# Side-chain changes in a minibinder against Hfx-Cass5

The target, a bacterial integron cassette protein containing an Hfx-Cass5 domain: MKKEILKKIEVLESGKLILILENKGQSYYQFVYREAAGVYWNPSLNGFISTEPKDWSYSKWFSHIVEVVNKTGIQLALSDNTEWIGLDSSDKEIILTEYSDQS

The 76-residue starting minibinder: EPAYGKKPEEMTLEQLERAIISSIRTLYAFAIYMIKWIKKNGGPENREELENMVTMYKNNAKILIAYMKEYERQLQ

Predicted complex (target, then binder):
């Protein structure tokens, strides 16, 4: 299983959530199963990006992106250096509680 | 209508059909990509990357199989 460390977790101006990798991702990350799941690889931003959120919180979108990507064989991990941009503190706390033990 | 985060048993027949077609398209494109990648980059120094791609392909195929099994179940 390929391990990728998250550099940034960011809400874009579009309102989409992106999980940006610390290291340059592989071009085959475009084949993460995305259409039915609403998750895409963005090679320019080096991250896994959501569709436009509708009825979900950003913490739910985070867990969904991680689950979709992990199912394909890519383990996404938080680090002490992960930057958080545009997320409410409540969403951040939920994510940290659920995923901070991943190493 | 999108089926974000739904398990196969939570999807409608229409959503399952779209998911099956999308999965087949992804697997087809990925197979072509891997063939081209092997021709260009194949060798011992890149074997781990090839193994990661094959693992991803296998996992996508498992997802497709799960959708097909549920589709069959709902048609009965």
């Amino acid at each position: 299983m390929k391990k990728e460390i998250l550099k940034k977790i960011e809400v874009l101006e579009s309102g989409k959530l992106i999980l940006i990798l610390e290291n340059k991702g592989q071009s085959y990350y475009q084949f993460v199963y995305r259409e039915a799941a609403g998750v895409y690889w963005n090679p320019s931003l080096n991250g896994f990006i959501s569709t436009e959120p509708k009825d979900w919180s950003y913490s739910k979108w985070f867990s969904h992106i991680v689950e979709v990507v992990n199912k394909t064989g890519i383990q996404l991990a938080l680090s002490d250096n992960t930057e958080w941009i545009g997320l409410d503190s409540s969403d951040k706390e939920i994510i940290l509680t659920e995923y901070s033990d991943q190493s | 209508e999108p089926a974000y985060g739904k398990k196969p048993e939570e999807m409608t027949l229409e959503q399952l059909e779209r998911a099956i077609i999308s999965s087949i398209r992804t697997l087809y494109a990925f197979a072509i990509y891997m063939i081209k990648w092997i021709k260009k980059n194949g060798g011992p120094e890149n074997r781990e990357e090839l193994e990661n791609m094959v693992t991803m392909y296998k996992n996508n195929a498992k997802i497709l199989i799960a959708y097909m099994k549920e589709y069959e179940r709902q048609l009965q």

The site includes the target's aromatic residues Y28, F31 and Y33, the adjoining loop from R34 to G38, and the nearby K71, T72 and I74. The binder meets it with two helices and an N-terminal loop. All structures are computed, and every effect on binding is a judgement drawn from the modelled interface, not a measurement. Each mutant is compared with the template, the best design up to that point.

## The binder face over target residues 27–34

S23D is predicted to weaken binding greatly. S23, in helix 1, has no steady contact with the target, and the mutant cannot be placed with confidence, so the contacts offer no explanation.

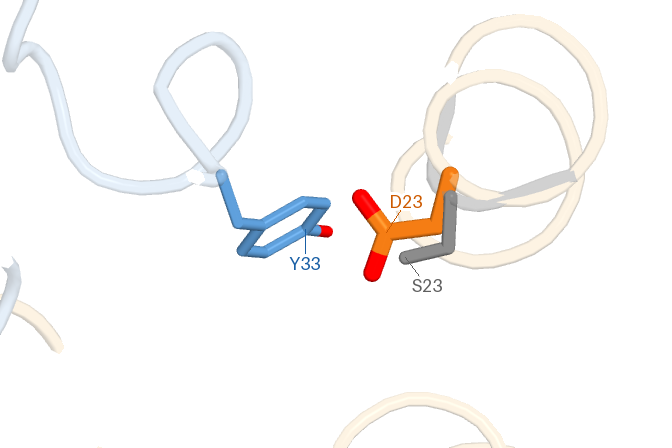
S23D laid onto the template's pose near target Y33, with the old side chain gray, the new one orange and the target's residues blue. In every panel, a dashed line is a polar contact in that particular model; a bond that most other predictions lack is treated as absent in the text.

N60Y, in helix 2, is predicted to be neutral. N60 hydrogen-bonds to the backbone of target F31, whereas the tyrosine bonds to the backbone of target Y33 and lies against R34. Binder I63 also reaches target R34, but T26, F30 and M56 each lose some packing, so gains and losses may cancel.

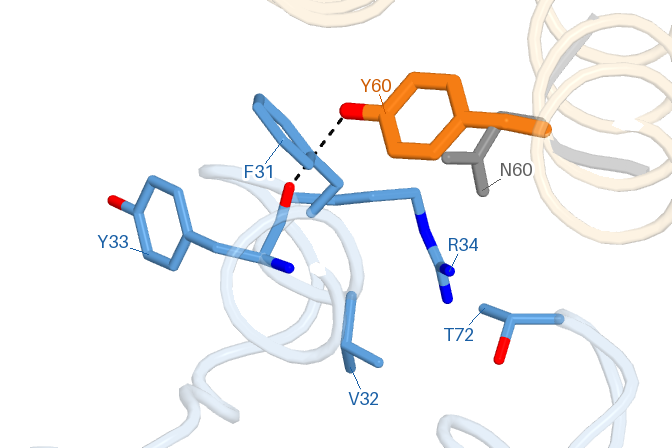
N60Y with target F31, Y33 and R34.

With Y33L, computed binding goes down. Binder Y33, in helix 1, rests on target S27, Y28 and F31 and hydrogen-bonds to S27. Leucine keeps the aromatic neighbours but, being shorter and lacking a hydroxyl, loses S27, which probably accounts for the drop. The bond from binder N60 to target F31 also disappears.

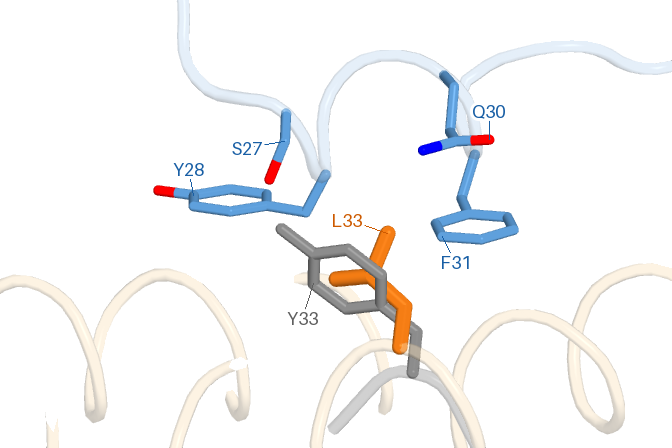
Y33L with target S27, Y28 and F31.

K36E is expected to help, and this mutant becomes the template. Neither side chain at this helix 1 position touches the target steadily. The charge reversal may act through longer-range electrostatics or the binder's own fold, but no direct contact accounts for it.

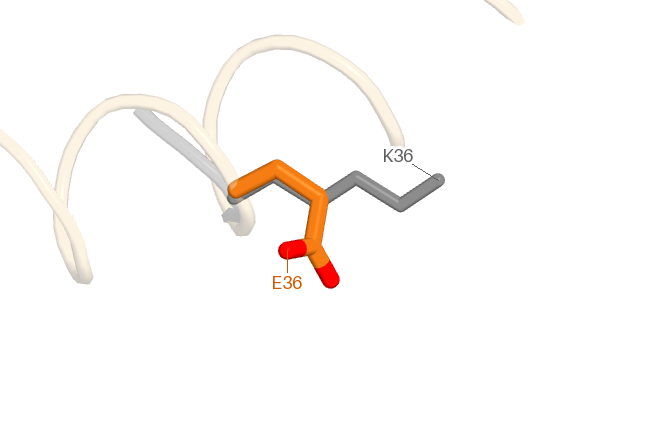
K36E, with no target residue close enough to be drawn.

F30L leaves computed binding about level. F30, in helix 1, lies against target Y28 and F31. Leucine retains only F31, which binder A29 now also touches, so a smaller hydrophobic side chain seems sufficient here.

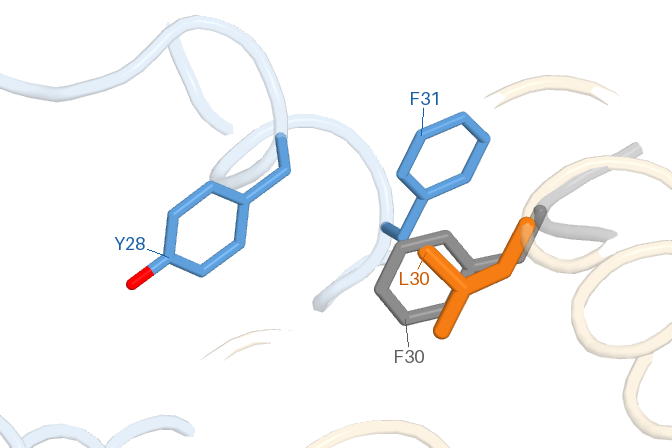
F30L with target Y28 and F31.

On the K36E template, S23D is predicted to be strongly deleterious. S23 now grazes target R34, a possible partner for an acid, yet the mutant again has no reliable placement from which to read a cause.

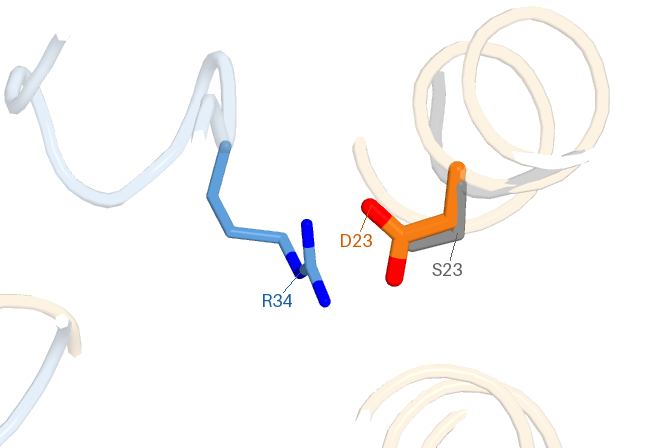
S23D laid onto the template's pose beside target R34.

## Helix 2 and the target surface around Y28 and T72

Computed binding falls sharply with N59D. N59 rests on target T72 and hydrogen-bonds to its backbone. Aspartate keeps the packing but loses that bond, and the bond from binder N60 to target F31 goes too. The likely cause is that a carboxylate, unlike an amide, cannot donate a hydrogen bond to a backbone carbonyl.

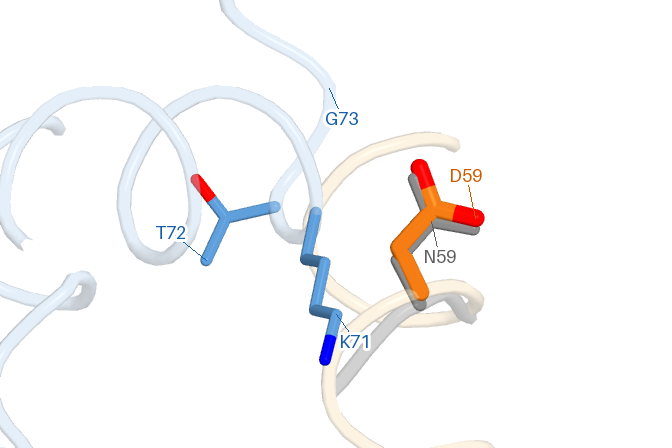
N59D with target K71, T72 and G73.

N60L is predicted to strengthen binding and joins K36E in the template. Before the change, N60 hydrogen-bonds to the backbone of target F31 and to R34, against which it also packs. Leucine keeps only the packing. Those bonds may not repay the cost of removing water from an amide, while leucine suits both a helix and the aliphatic stem of an arginine.

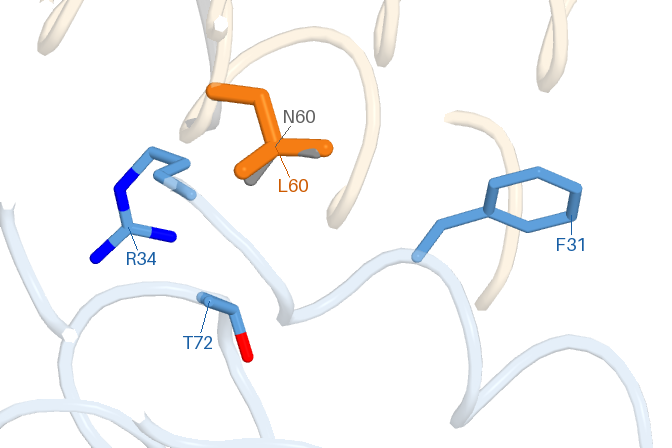
N60L with target F31, R34 and T72.

E49D is expected neither to help nor to hurt. E49 only brushes target Q26 and Y28, and the shorter aspartate makes no steady contact, so there appears to be little to lose.

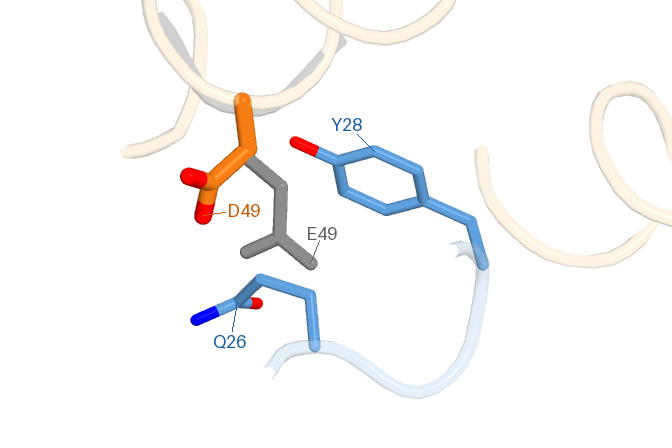
E49D with target Q26 and Y28.

M56L is predicted to weaken binding severely. M56 fits among target Y28, F31, T72 and I74, but leucine reaches only Y28 and T72. Binder T26, Y33 and L60 lose contacts as well. This hydrophobic patch probably needs the length and flexibility of methionine, and a branched side chain may unsettle the wider interface.

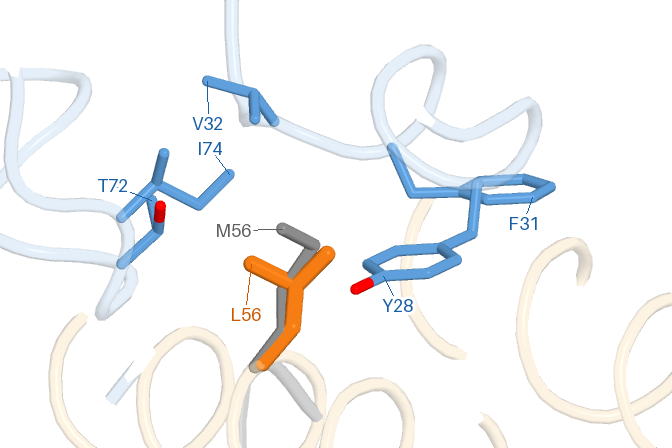
M56L with target Y28, F31, T72 and I74.

L60Q is expected to hurt. Glutamine keeps leucine's packing on target R34 and restores the hydrogen bonds that asparagine made to R34 and the F31 backbone. Both amides thus fare worse than leucine despite their extra bonds, which supports a preference for nonpolar packing here.

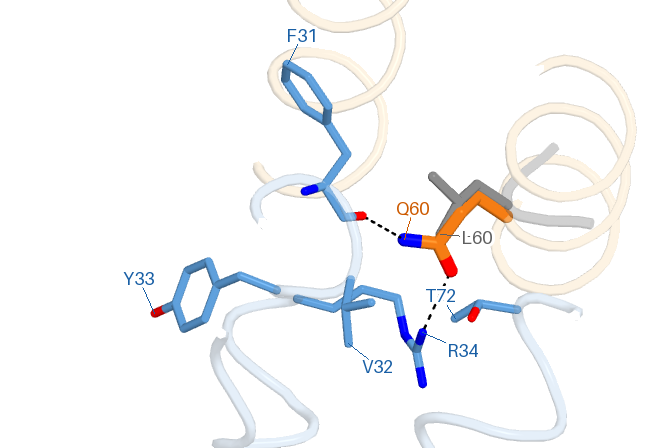
L60Q with target F31, Y33 and R34.

## Around target R34

With S23W, computed binding goes down steeply. Serine makes only glancing contact with target R34, while tryptophan settles against target Y33. However, binder S22 and T26 lose their hydrogen bonds to the backbone of target E35 and Y33, respectively, and M56 loses target F31. The bulky ring seems to push helix 1 out of place.

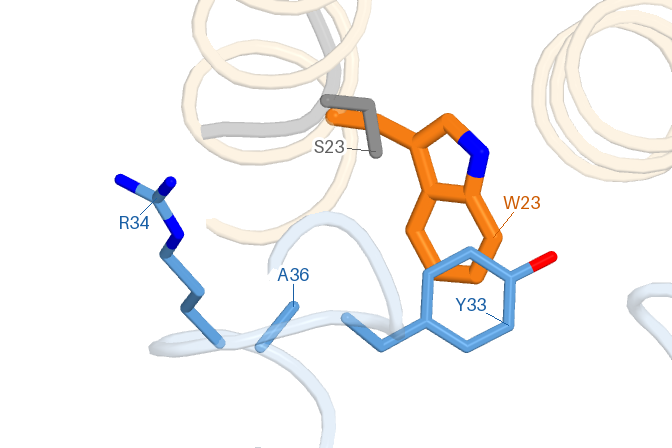
S23W with target Y33, R34 and A36.

I63N, in helix 2, has no appreciable predicted effect. Isoleucine lies against target R34 and K71, whereas asparagine scarcely reaches R34. Packing on these long, flexible side chains evidently adds little at this position.

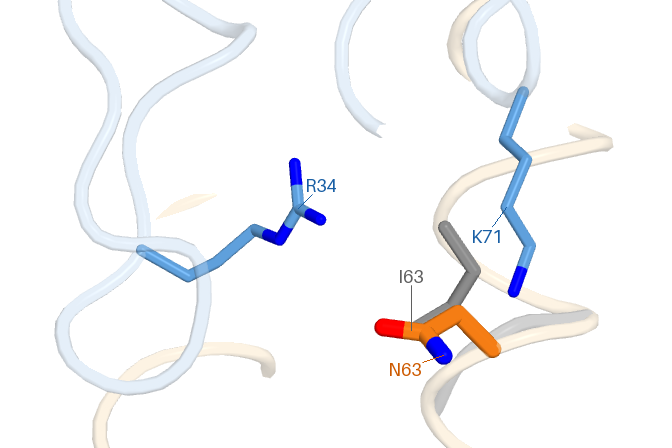
I63N with target R34 and K71.

On the template carrying K36E and N60L, S23D is predicted to be beneficial, and it is carried forward. Where serine only grazed target R34, aspartate packs against it and forms a salt bridge. The only sequence difference from the previous S23D mutant is N60L. Leucine may leave R34 better placed to pair with the acid, though that mechanism is an inference. The same change can evidently have opposite predicted effects in closely related backgrounds.

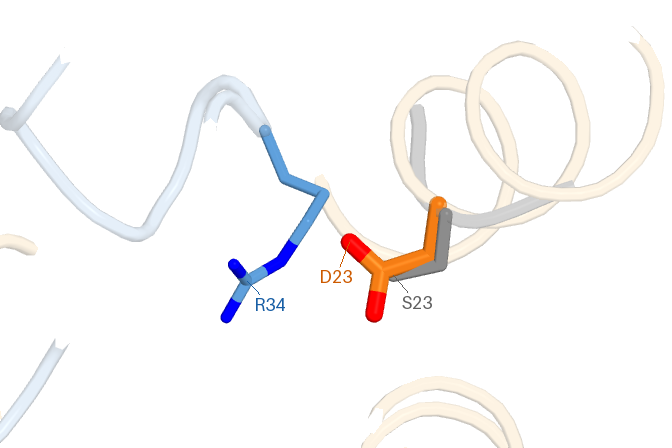
S23D with target R34.

## The binder's N-terminal loop and helix 2

N52D makes little difference to computed binding. Both side chains sit at the margin of target M1, K2 and Y28, and the added charge forms no salt bridge with K2.

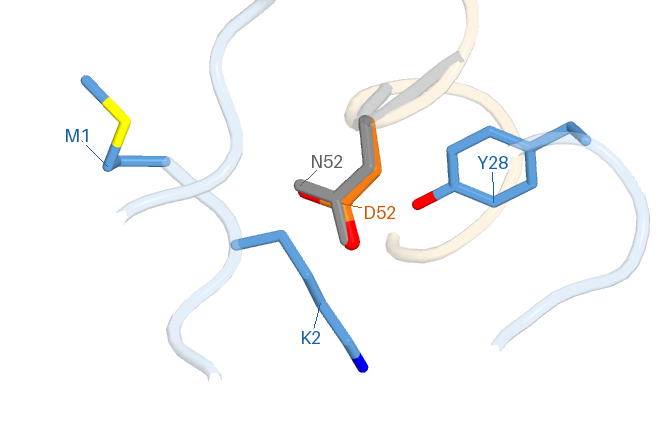
N52D with target M1, K2 and Y28.

L60P is expected to hurt badly. Leucine packs against target R34, but the proline mutant yields no dependable bound structure. Proline lacks the backbone NH that a helix needs and probably distorts helix 2.

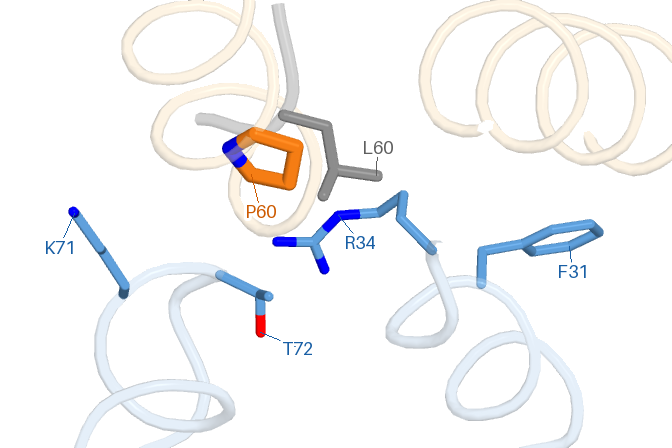
L60P laid onto the template's pose near target F31, R34, K71 and T72.

The loop change Y4T is predicted to be neutral. Y4 lies against target A37, G38, K54 and W61 and hydrogen-bonds to T51, whereas threonine touches only H64. That so much contact can go without penalty suggests that this loop position contributes little.

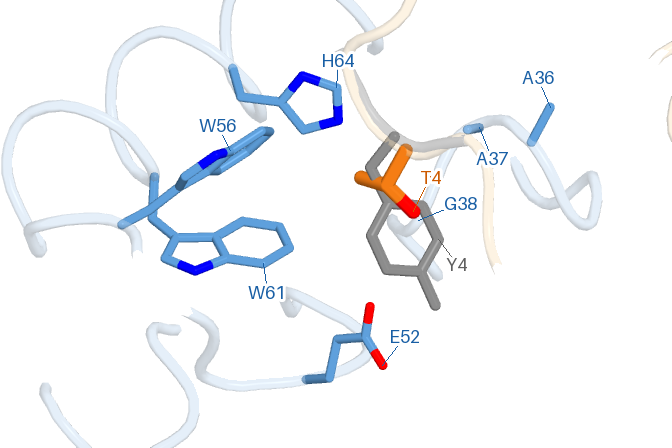
Y4T with target A37, G38, W61 and H64.

N59Y is predicted to weaken binding. Tyrosine packs on target K71 and T72 but, like aspartate, loses the hydrogen bond to the T72 backbone. Binder N52 and Y67 gain hydrogen bonds elsewhere, while the salt bridge from binder D23 to target R34 breaks. The new contacts apparently cannot replace those lost.

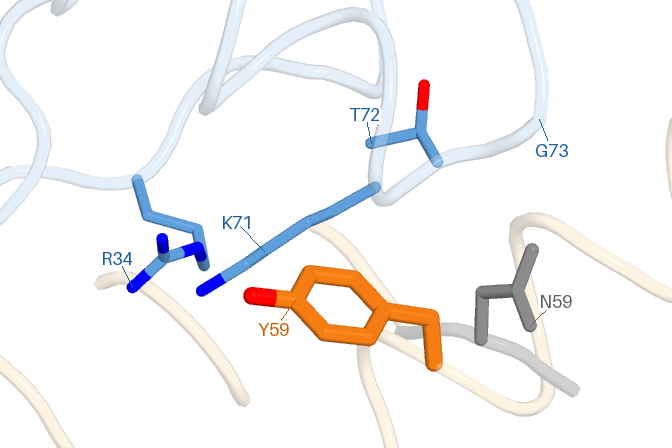
N59Y with target K71, T72 and R34.

## The interface as a whole

The best design combines S23D, K36E and N60L. Its interface is modelled with confidence, and its predicted binding is far stronger than that of the starting design.

Its sequence: EPAYGKKPEEMTLEQLERAIISDIRTLYAFAIYMIEWIKKNGGPENREELENMVTMYKNLAKILIAYMKEYERQLQ

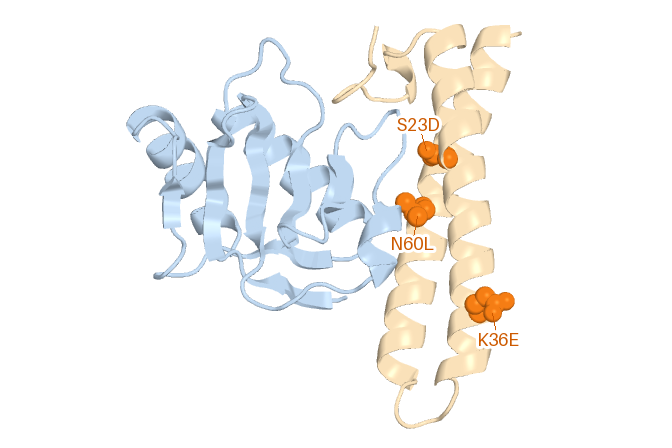
The final complex, with the target pale blue, the binder pale orange and the side chains that differ from the start as orange spheres.

The predictions favor a binder that covers target Y28 and F31 with hydrophobic side chains. Methionine at binder position 56 also reaches target T72 and I74, tyrosine at 33 adds a hydrogen bond to target S27, and position 30 accepts phenylalanine or leucine. Asparagine at 59 is preferred, probably as a compact donor to the target T72 backbone.

At target R34, the predictions favor leucine at binder position 60 together with aspartate at 23, an acid that is beneficial only with that leucine in place. Nearby, binder R18, S22 and T26 hold the target's Y33–E35 loop, although none was varied. Glutamate is preferred to lysine at 36 without any direct contact, and positions 4, 49, 52 and 63 tolerate the changes tried.

The changes to avoid are leucine at 33 or 56, aspartate or tyrosine at 59, an amide or proline at 60, and a bulky ring at 23.